# Reading mutations in a nanobody against an archaeal thioredoxin

Target, archaeal thioredoxin: MAYKTLTPDNFTNLVNDSKVPVIIDFFADWCGPCKLMTPIFDKLSNVYDGKLNFLKLDTDAHPELAGRFSVQGIPSLIVLNNGSEVGRIVGFAPEQILKQRIDSIIKGL

Starting nanobody (VHH): DVQLQASGGGSVQAGGSLRLSCVASQNIVPFKAMGWYRQVPGSQRERVALIYDDNTKYAGSVEGRFTISRDNAKNSIYLQMNNLKPEDSAVYYCRAMGDFSYWGQGTQVTVSS

Here is the predicted structure of the unmutated complex.
């Protein structure tokens, strides 16, 4: 799998110091739609290799870190560039739709 | 509107045991998940145990020593803490998770060498 697990301890290294934009999948273990999106997220992490770094954040394990992003529902994907949010996708979406939305967000970068 | 009451904390010597209880003001069956978290001053809350459906999950530092359990008839979850270590000293919180998330008030656990 090409995504990495985001925690408070590695946040600066994986997000703030990233040379490319990052996309963060906010999930919880009990969230059914989150589980359905995981294989799609993993596949897309290979499609965007070198262009967009894919990270996953367990919102239940790290509620204070998740709270910094005002995540109101899960799954949510949030794209950051140079440490700043540039877009988000809320809720489950099929692969084609998810790719289209990601491309739209990163096109203006 | 949901209130969670945590209890069972106290002082114990290393190697000892404690059992924490968390009682909800409402039926806990509708929640997707429940868990125990702990916090020492100056740090974020750390999840130590999670229960959802028939699944449990534990932090690596407590696995094999702590057991979360659920009693729907009493609207309660529990944390059995065995072989306690000084690094387990913290304020422990219970949490109910689903469409909304609710935190209990903390109960202090102090483990002395």
């Amino acid at each position: 799998m090409a995504y990495k697990t985001l925690t408070p301890d590695n946040f600066t290294n994986l997000v703030n110091d990233s040379k490319v934009p990052v996309i963060i999948d906010f999930f919880a273990d009990w969230c059914g739609p989150c589980k359905l999106m995981t294989p799609i997220f993993d596949k897309l992490s290979n499609v965007y290799d070198g262009k967009l770094n894919f990270l996953k954040l367990d919102t239940d394990a790290h509620p204070e870190l998740a709270g910094r992003f005002s995540v109101q529902g899960i799954p949510s994907l949030i794209v950051l560039n140079n440490g700043s949010e540039v877009g988000r996708i809320v809720g489950f979406a099929p692969e084609q739709i998810l790719k289209q939305r990601i491309d739209s967000i990163i096109k203006g970068l | 509107d949901v209130q969670l009451q945590a209890s069972g904390g106290g002082s114990v010597q290393a190697g000892g045991s404690l059992r924490l209880s968390c009682v909800a003001s409402q039926n806990i069956v509708p929640f997707k998940a429940m868990g125990w978290y702990r916090q020492v001053p100056g740090s974020q809350r750390e999840r130590v145990a999670l229960i959802y459906d028939d699944n449990t999950k534990y932090a690596g530092s407590v696995e094999g020593r702590f057991t979360i359990s659920r009693d729907n008839a009493k609207n309660s979850i529990y944390l059995q803490m065995n072989n306690l270590k000084p690094e387990d000293s913290a304020v422990y919180y219970c949490r109910a998770m689903g469409d909304f998330s609710y935190w209990g008030q903390g109960t202090q656990v102090t483990v002395s060498s």

The site spans the target's loop residues P8, D29, W30, T59 to A61 and V71 to I74, along with D58 in a strand and P63 and E64 in a helix. It mixes acidic side chains with nonpolar ones.

All structures and binding changes here come from computation, not from experiment. Mutations are always in the nanobody, numbered sequentially rather than by an antibody scheme. Each variant is compared with the parent sequence, the best design up to that point.

## 1. Y52A/G98S

Q: Y52 in CDR2 rests against target D29 and W30, while G98 in CDR3 grazes W30. What does Y52A/G98S do?

A: It is expected to hurt. The variant cannot be placed reliably on the target. Alanine removes an aromatic surface beside target W30, a plausible cost, though G98S may contribute.

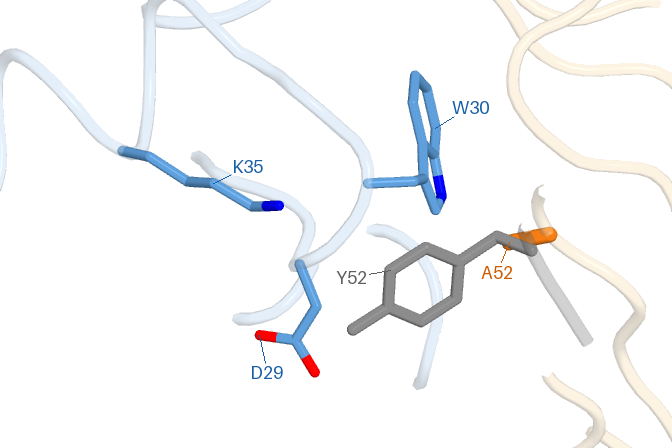
Y52A near target D29, W30 and K35, with the old side chain gray, the new one orange and target residues blue. Throughout, dashed lines are the polar contacts of just the one model drawn; the text follows the consensus of the predictions, so the two can differ.

## 2. Y52W/F100G/S101F

Q: Y52 meets target D29 and W30, but F100 and S101 in CDR3 make no lasting contact. How does Y52W/F100G/S101F fare?

A: This variant is expected to help and becomes the parent sequence. W52 lies against target W30, G100 brushes Q72, and F101 settles among W30, V71, Q72 and I74. Binder R45 gains contact with target E64, while binder M97 leaves target D60. Moving the phenyl ring along by one position probably lets it cover a nonpolar patch, although the mutations share the credit.

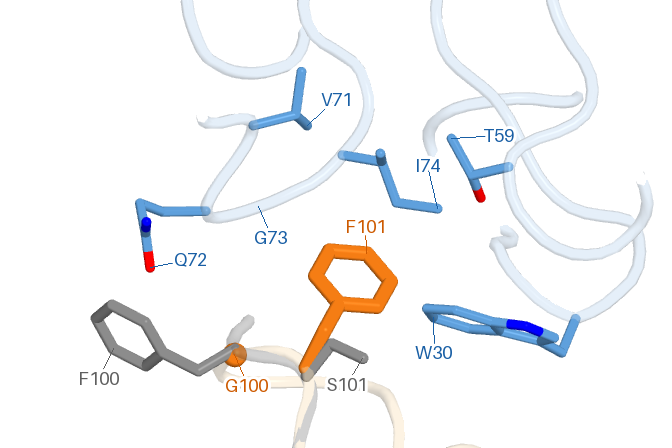
S101F and F100G near target W30, V71, Q72 and I74, with the old binder laid onto the new pose.

## 3. K32S/L50I

Q: K32 in CDR1 leans on target W30, and L50 in CDR2 just reaches target D60. What follows from K32S/L50I?

A: The pair is expected to help and is carried forward. S32 keeps the contact with target W30, and I50 lightly touches both W30 and D60. A shorter residue at 32 or a branch nearer the backbone at 50 may fit better around the indole ring, but the contacts change little.

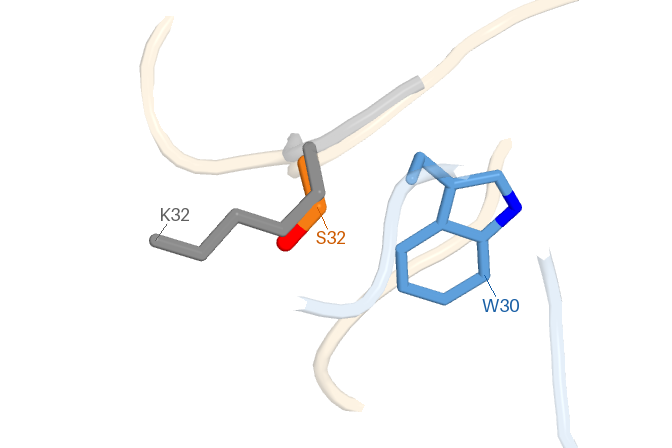
K32S beside target W30.

## 4. I50V/G98S

Q: I50 skims target W30 and D60, and G98 skims W30. What is the effect of I50V/G98S?

A: The change is expected to hurt. V50 keeps both light contacts, whereas S98 has no consistent partner. Valine may fill the space less well, or the loop may need glycine's flexibility.

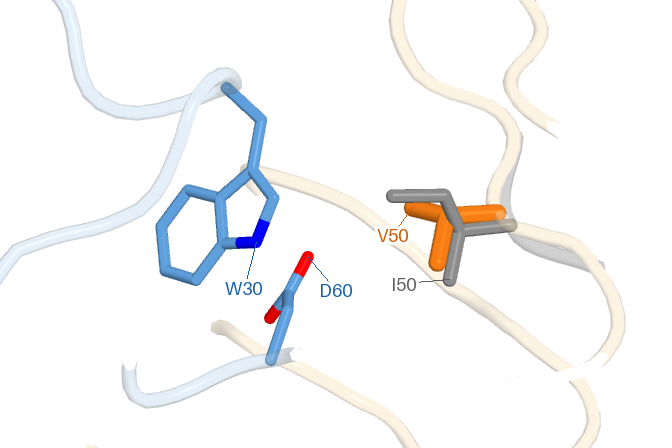
I50V near target W30 and D60.

## 5. K57A/G100R

Q: K57 in CDR2 forms a salt bridge with target D29, and G100 brushes target Q72. What happens with K57A/G100R?

A: It is expected to hurt badly, and no dependable pose emerges. Alanine cannot pair with an aspartate, and arginine may constrain CDR3 where glycine lets it bend.

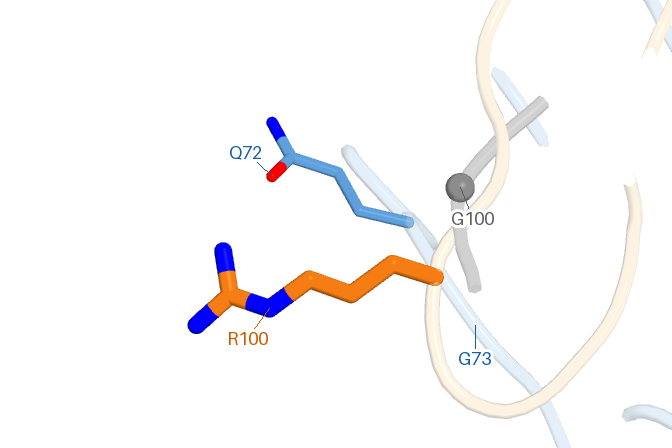
G100R near target Q72 and G73.

## 6. K57Y/R95H/F101T

Q: K57 pairs with target D29. R95 in CDR3 forms a salt bridge with target D60 and a hydrogen bond to the T59 backbone, while F101 contacts target W30, Q72 and I74. What does K57Y/R95H/F101T do?

A: These mutations are expected to hurt greatly, leaving the binding geometry uncertain. Tyrosine is neutral, histidine is short and mostly uncharged, and threonine offers little nonpolar surface. Any of these losses could be responsible.

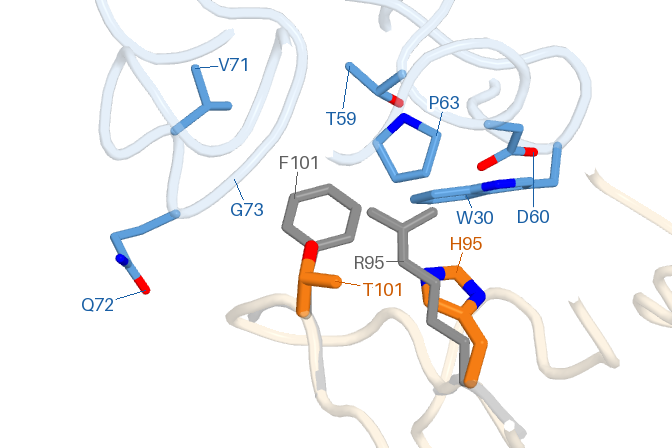
F101T and R95H near target W30, T59, D60 and Q72, with the variant laid onto the earlier design's pose.

## 7. S32A/G98S

Q: S32 sits against target W30, which G98 touches only lightly. How does S32A/G98S compare?

A: Small as the mutations are, they are expected to hurt severely. With no trustworthy pose, contacts offer no explanation. G98S has now appeared in three setbacks, casting suspicion on it, but always with another mutation.

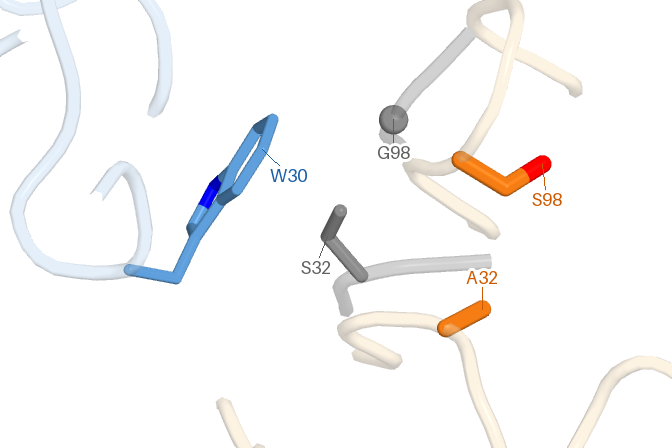
S32A and G98S around target W30.

## 8. K57P/G98I

Q: K57 pairs with target D29, and G98 lies at the edge of target W30. What comes of K57P/G98I?

A: It is expected to hurt a great deal, and the nanobody finds no convincing placement. Proline removes the charge and restricts the backbone, while isoleucine may stiffen or crowd CDR3.

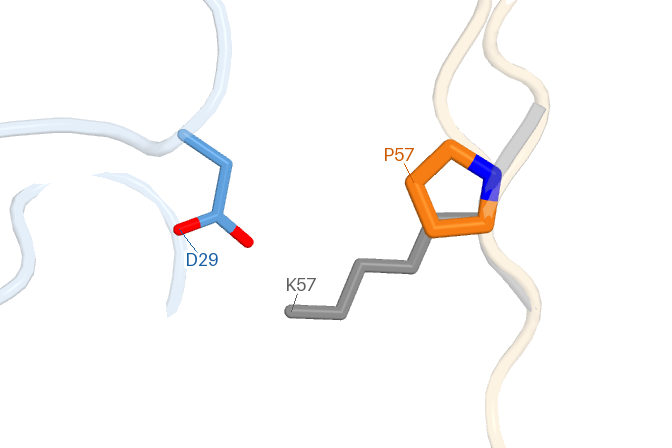
K57P near target D29, with the variant laid onto the earlier design's pose.

## 9. S32D/K57Y/G98F

Q: S32 and, more faintly, G98 contact target W30, while K57 bridges to target D29. What about S32D/K57Y/G98F?

A: The combination is expected to hurt badly and yields no reliable complex. Adding an acid and removing a lysine probably suits this acidic site poorly, and phenylalanine may not fit at 98.

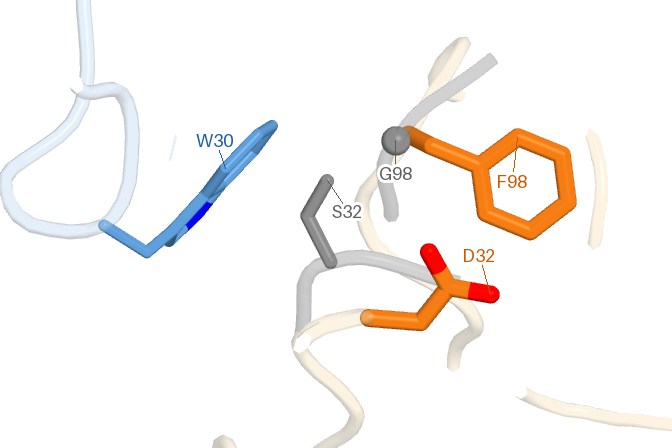
S32D and G98F around target W30, with the variant laid onto the earlier design's pose.

## 10. I50P/M97L

Q: I50 grazes target W30 and D60, and M97 in CDR3 rests on W30. What does I50P/M97L do?

A: It is expected to hurt substantially, with the pose left in doubt. Proline lacks a backbone NH and may disturb the strand entering CDR2. Branched leucine may also follow the indole surface less readily than flexible methionine.

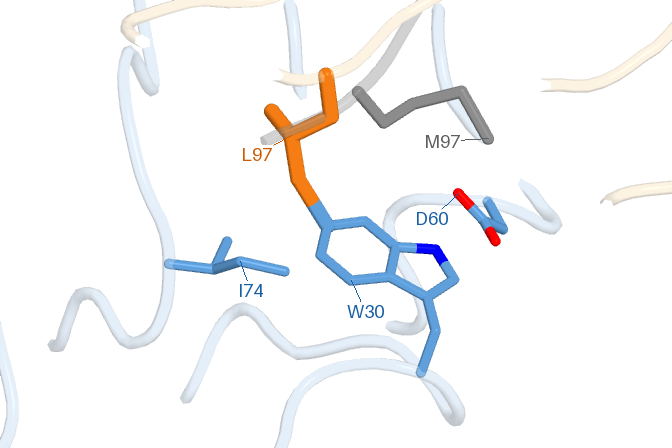
M97L near target W30, D60 and I74.

## 11. G100S/F101L

Q: G100 brushes target Q72, and F101 lies against target W30, Q72 and I74. How does G100S/F101L fare?

A: The pair is expected to hurt greatly. Neither new residue holds a stable contact. Binder R45 also loses its salt bridge with target E64, and binder R95 its hydrogen bond to the target T59 backbone. These wider losses suggest that this part of CDR3 helps seat the whole nanobody.

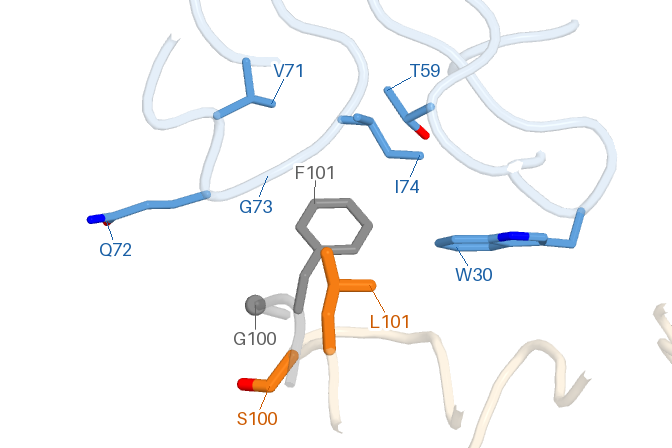
F101L and G100S near target W30, V71, Q72 and I74.

## 12. S32A/I50L/F101L

Q: S32 contacts target W30, I50 skims W30 and D60, and F101 meets W30, Q72 and I74. What results from S32A/I50L/F101L?

A: This variant is expected to hurt severely and cannot be positioned with confidence. Leucine at 101 is still nonpolar, so the shape of the flat ring may matter, though the other mutations cloud that inference.

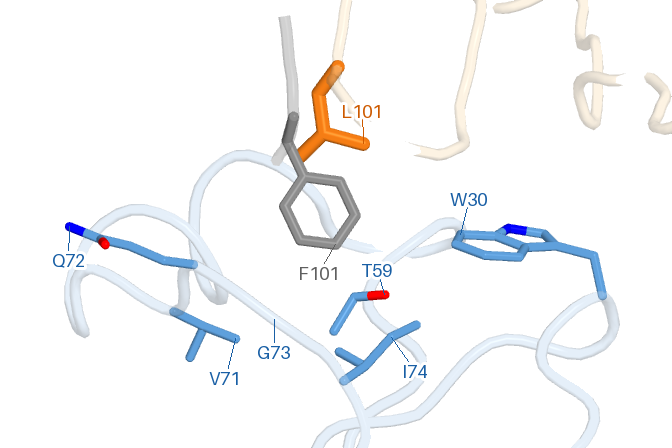
F101L near target W30, V71, Q72 and I74.

## 13. P30K/D99N

Q: Neither P30 in the binder's CDR1 nor D99 in its CDR3 keeps in contact with the target. What does P30K/D99N do?

A: It is expected to help, and both mutations join the parent sequence. Neither new residue gains a consistent partner, and binder R47 loses a contact with target D60, so contacts do not explain the gain. The added net positive charge may favor the acidic site, or the loops may adopt better shapes.

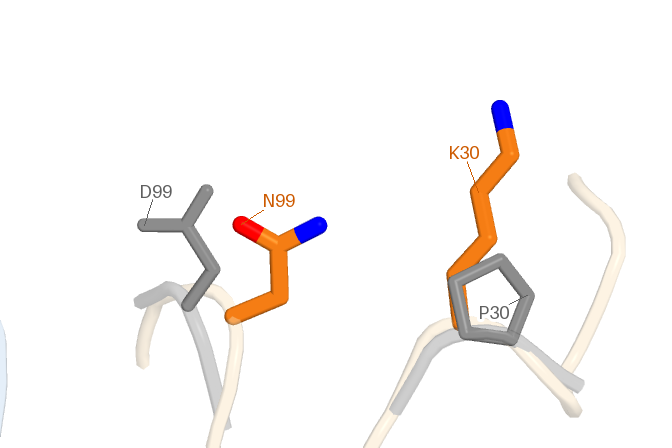
D99N and P30K, with no target residue close enough to be drawn.

## 14. G98D/G100R

Q: G98 grazes target W30, and G100 grazes target Q72. What is the effect of G98D/G100R?

A: It is expected to hurt badly. D98 still skims target W30, R100 makes a backbone-to-backbone hydrogen bond with target Q72, and binder R47 regains target D60. These contacts do not account for the decline. Replacing both glycines may strain the loop, a cost that a new hydrogen bond need not repay.

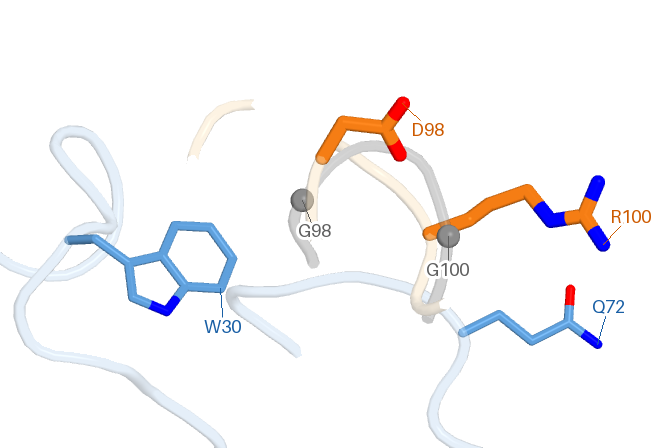
G100R and G98D near target W30 and Q72.

## 15. R95Y/F101Y

Q: R95 engages target D60 and the T59 backbone, while F101 nestles among target W30, V71, Q72 and I74. What happens with R95Y/F101Y?

A: The change is expected to hurt greatly, and no clear binding mode is predicted. Y95 cannot form a salt bridge, and Y101 may push a hydroxyl into a largely nonpolar patch.

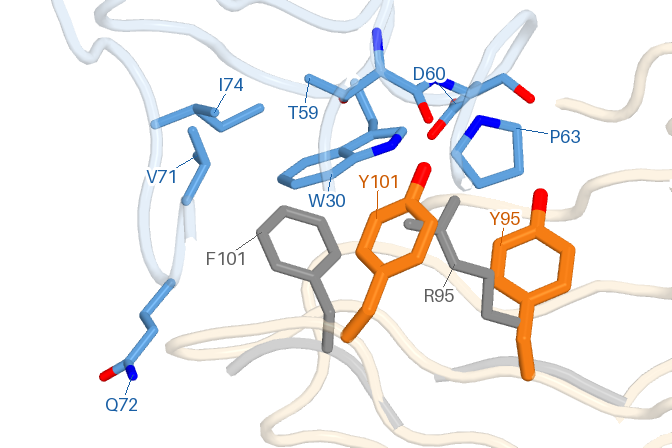
F101Y and R95Y near target W30, T59, D60 and V71, with the variant laid onto the earlier design's pose.

## 16. I50V/R95Y/G100V

Q: I50 just reaches target D60, R95 bonds to D60 and the T59 backbone, and G100 brushes target Q72. How does I50V/R95Y/G100V compare?

A: It is expected to hurt severely and gives no credible pose. Losing the arginine's charge pairing is a likely cause, and valine at 100 may further restrict the loop.

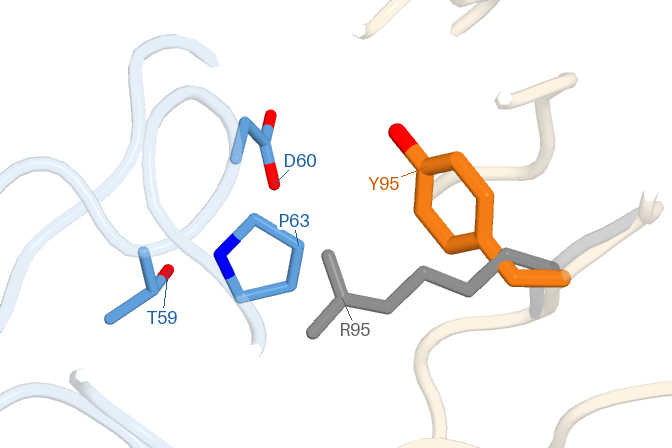
R95Y near target T59, D60 and P63, with the variant laid onto the earlier design's pose.

## 17. S32A/I50L/N55H

Q: S32 rests on target W30, I50 grazes target D60, and N55 in CDR2 has no regular partner. What does S32A/I50L/N55H do?

A: Together they are expected to hurt a great deal. A32 loses its hold on target W30, L50 skims W30 and D60, and H55 remains unengaged. Binder R47 picks up target D60. Every variant with S32A fares poorly, so the serine hydroxyl may help position CDR1, but that mutation is never tested alone.

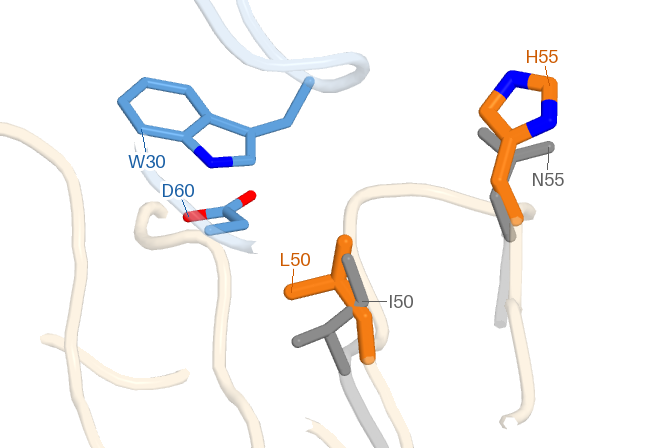
I50L and N55H, with target W30 and D60.

## 18. G98E/F101Y

Q: G98 lightly touches target W30, and F101 contacts W30, V71, Q72 and I74. What follows from G98E/F101Y?

A: The pair is expected to hurt badly, and its placement is unreliable. As with other replacements at 98, losing glycine may disturb the loop. The added negative charge or the tyrosine hydroxyl could compound this.

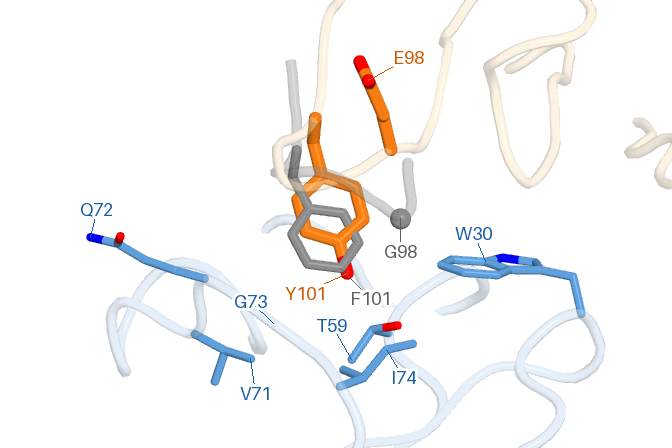
F101Y and G98E near target W30, V71, Q72 and I74.

## The resulting design

The best design is variant 13, which carries P30K/K32S/L50I/Y52W/D99N/F100G/S101F. It is predicted to bind far better than the starting nanobody, with moderate confidence in the modelled interface.

Final sequence: DVQLQASGGGSVQAGGSLRLSCVASQNIVKFSAMGWYRQVPGSQRERVAIIWDDNTKYAGSVEGRFTISRDNAKNSIYLQMNNLKPEDSAVYYCRAMGNGFYWGQGTQVTVSS

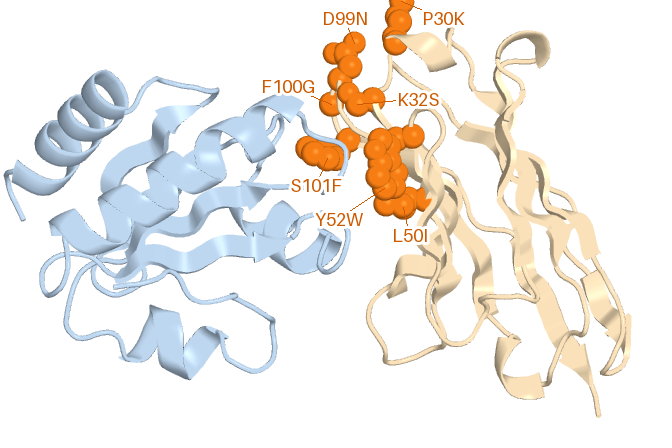
The final complex, with the target pale blue, the binder pale orange and side chains that differ from the start as orange spheres.

## What this target wants from a binder

The predictions favor surrounding target W30 with small residues at binder positions 32 and 33, tryptophan at 52, methionine at 97 and phenylalanine at 101. That phenylalanine also reaches target V71, Q72 and I74. Isoleucine is the favored choice at 50, on the fringe of the contact.

They also favor long, positive side chains opposite the target's acids: binder K57 with D29, R47 with D58, R95 with D60 and R45 with E64. The framework adds support, with binder Y37 hydrogen bonding to the target D60 backbone, Y37 and W103 resting on target P63, and Q44 meeting target E64. These framework residues are never mutated, so their importance is inferred from the structure.

The predictions argue against giving up the glycines at 98 and 100, removing the charge at 57 or 95, replacing S32 or F101, and introducing acids or prolines near the interface. Since every variant changes several positions, these preferences rest on combinations, and no single mutation's effect is established.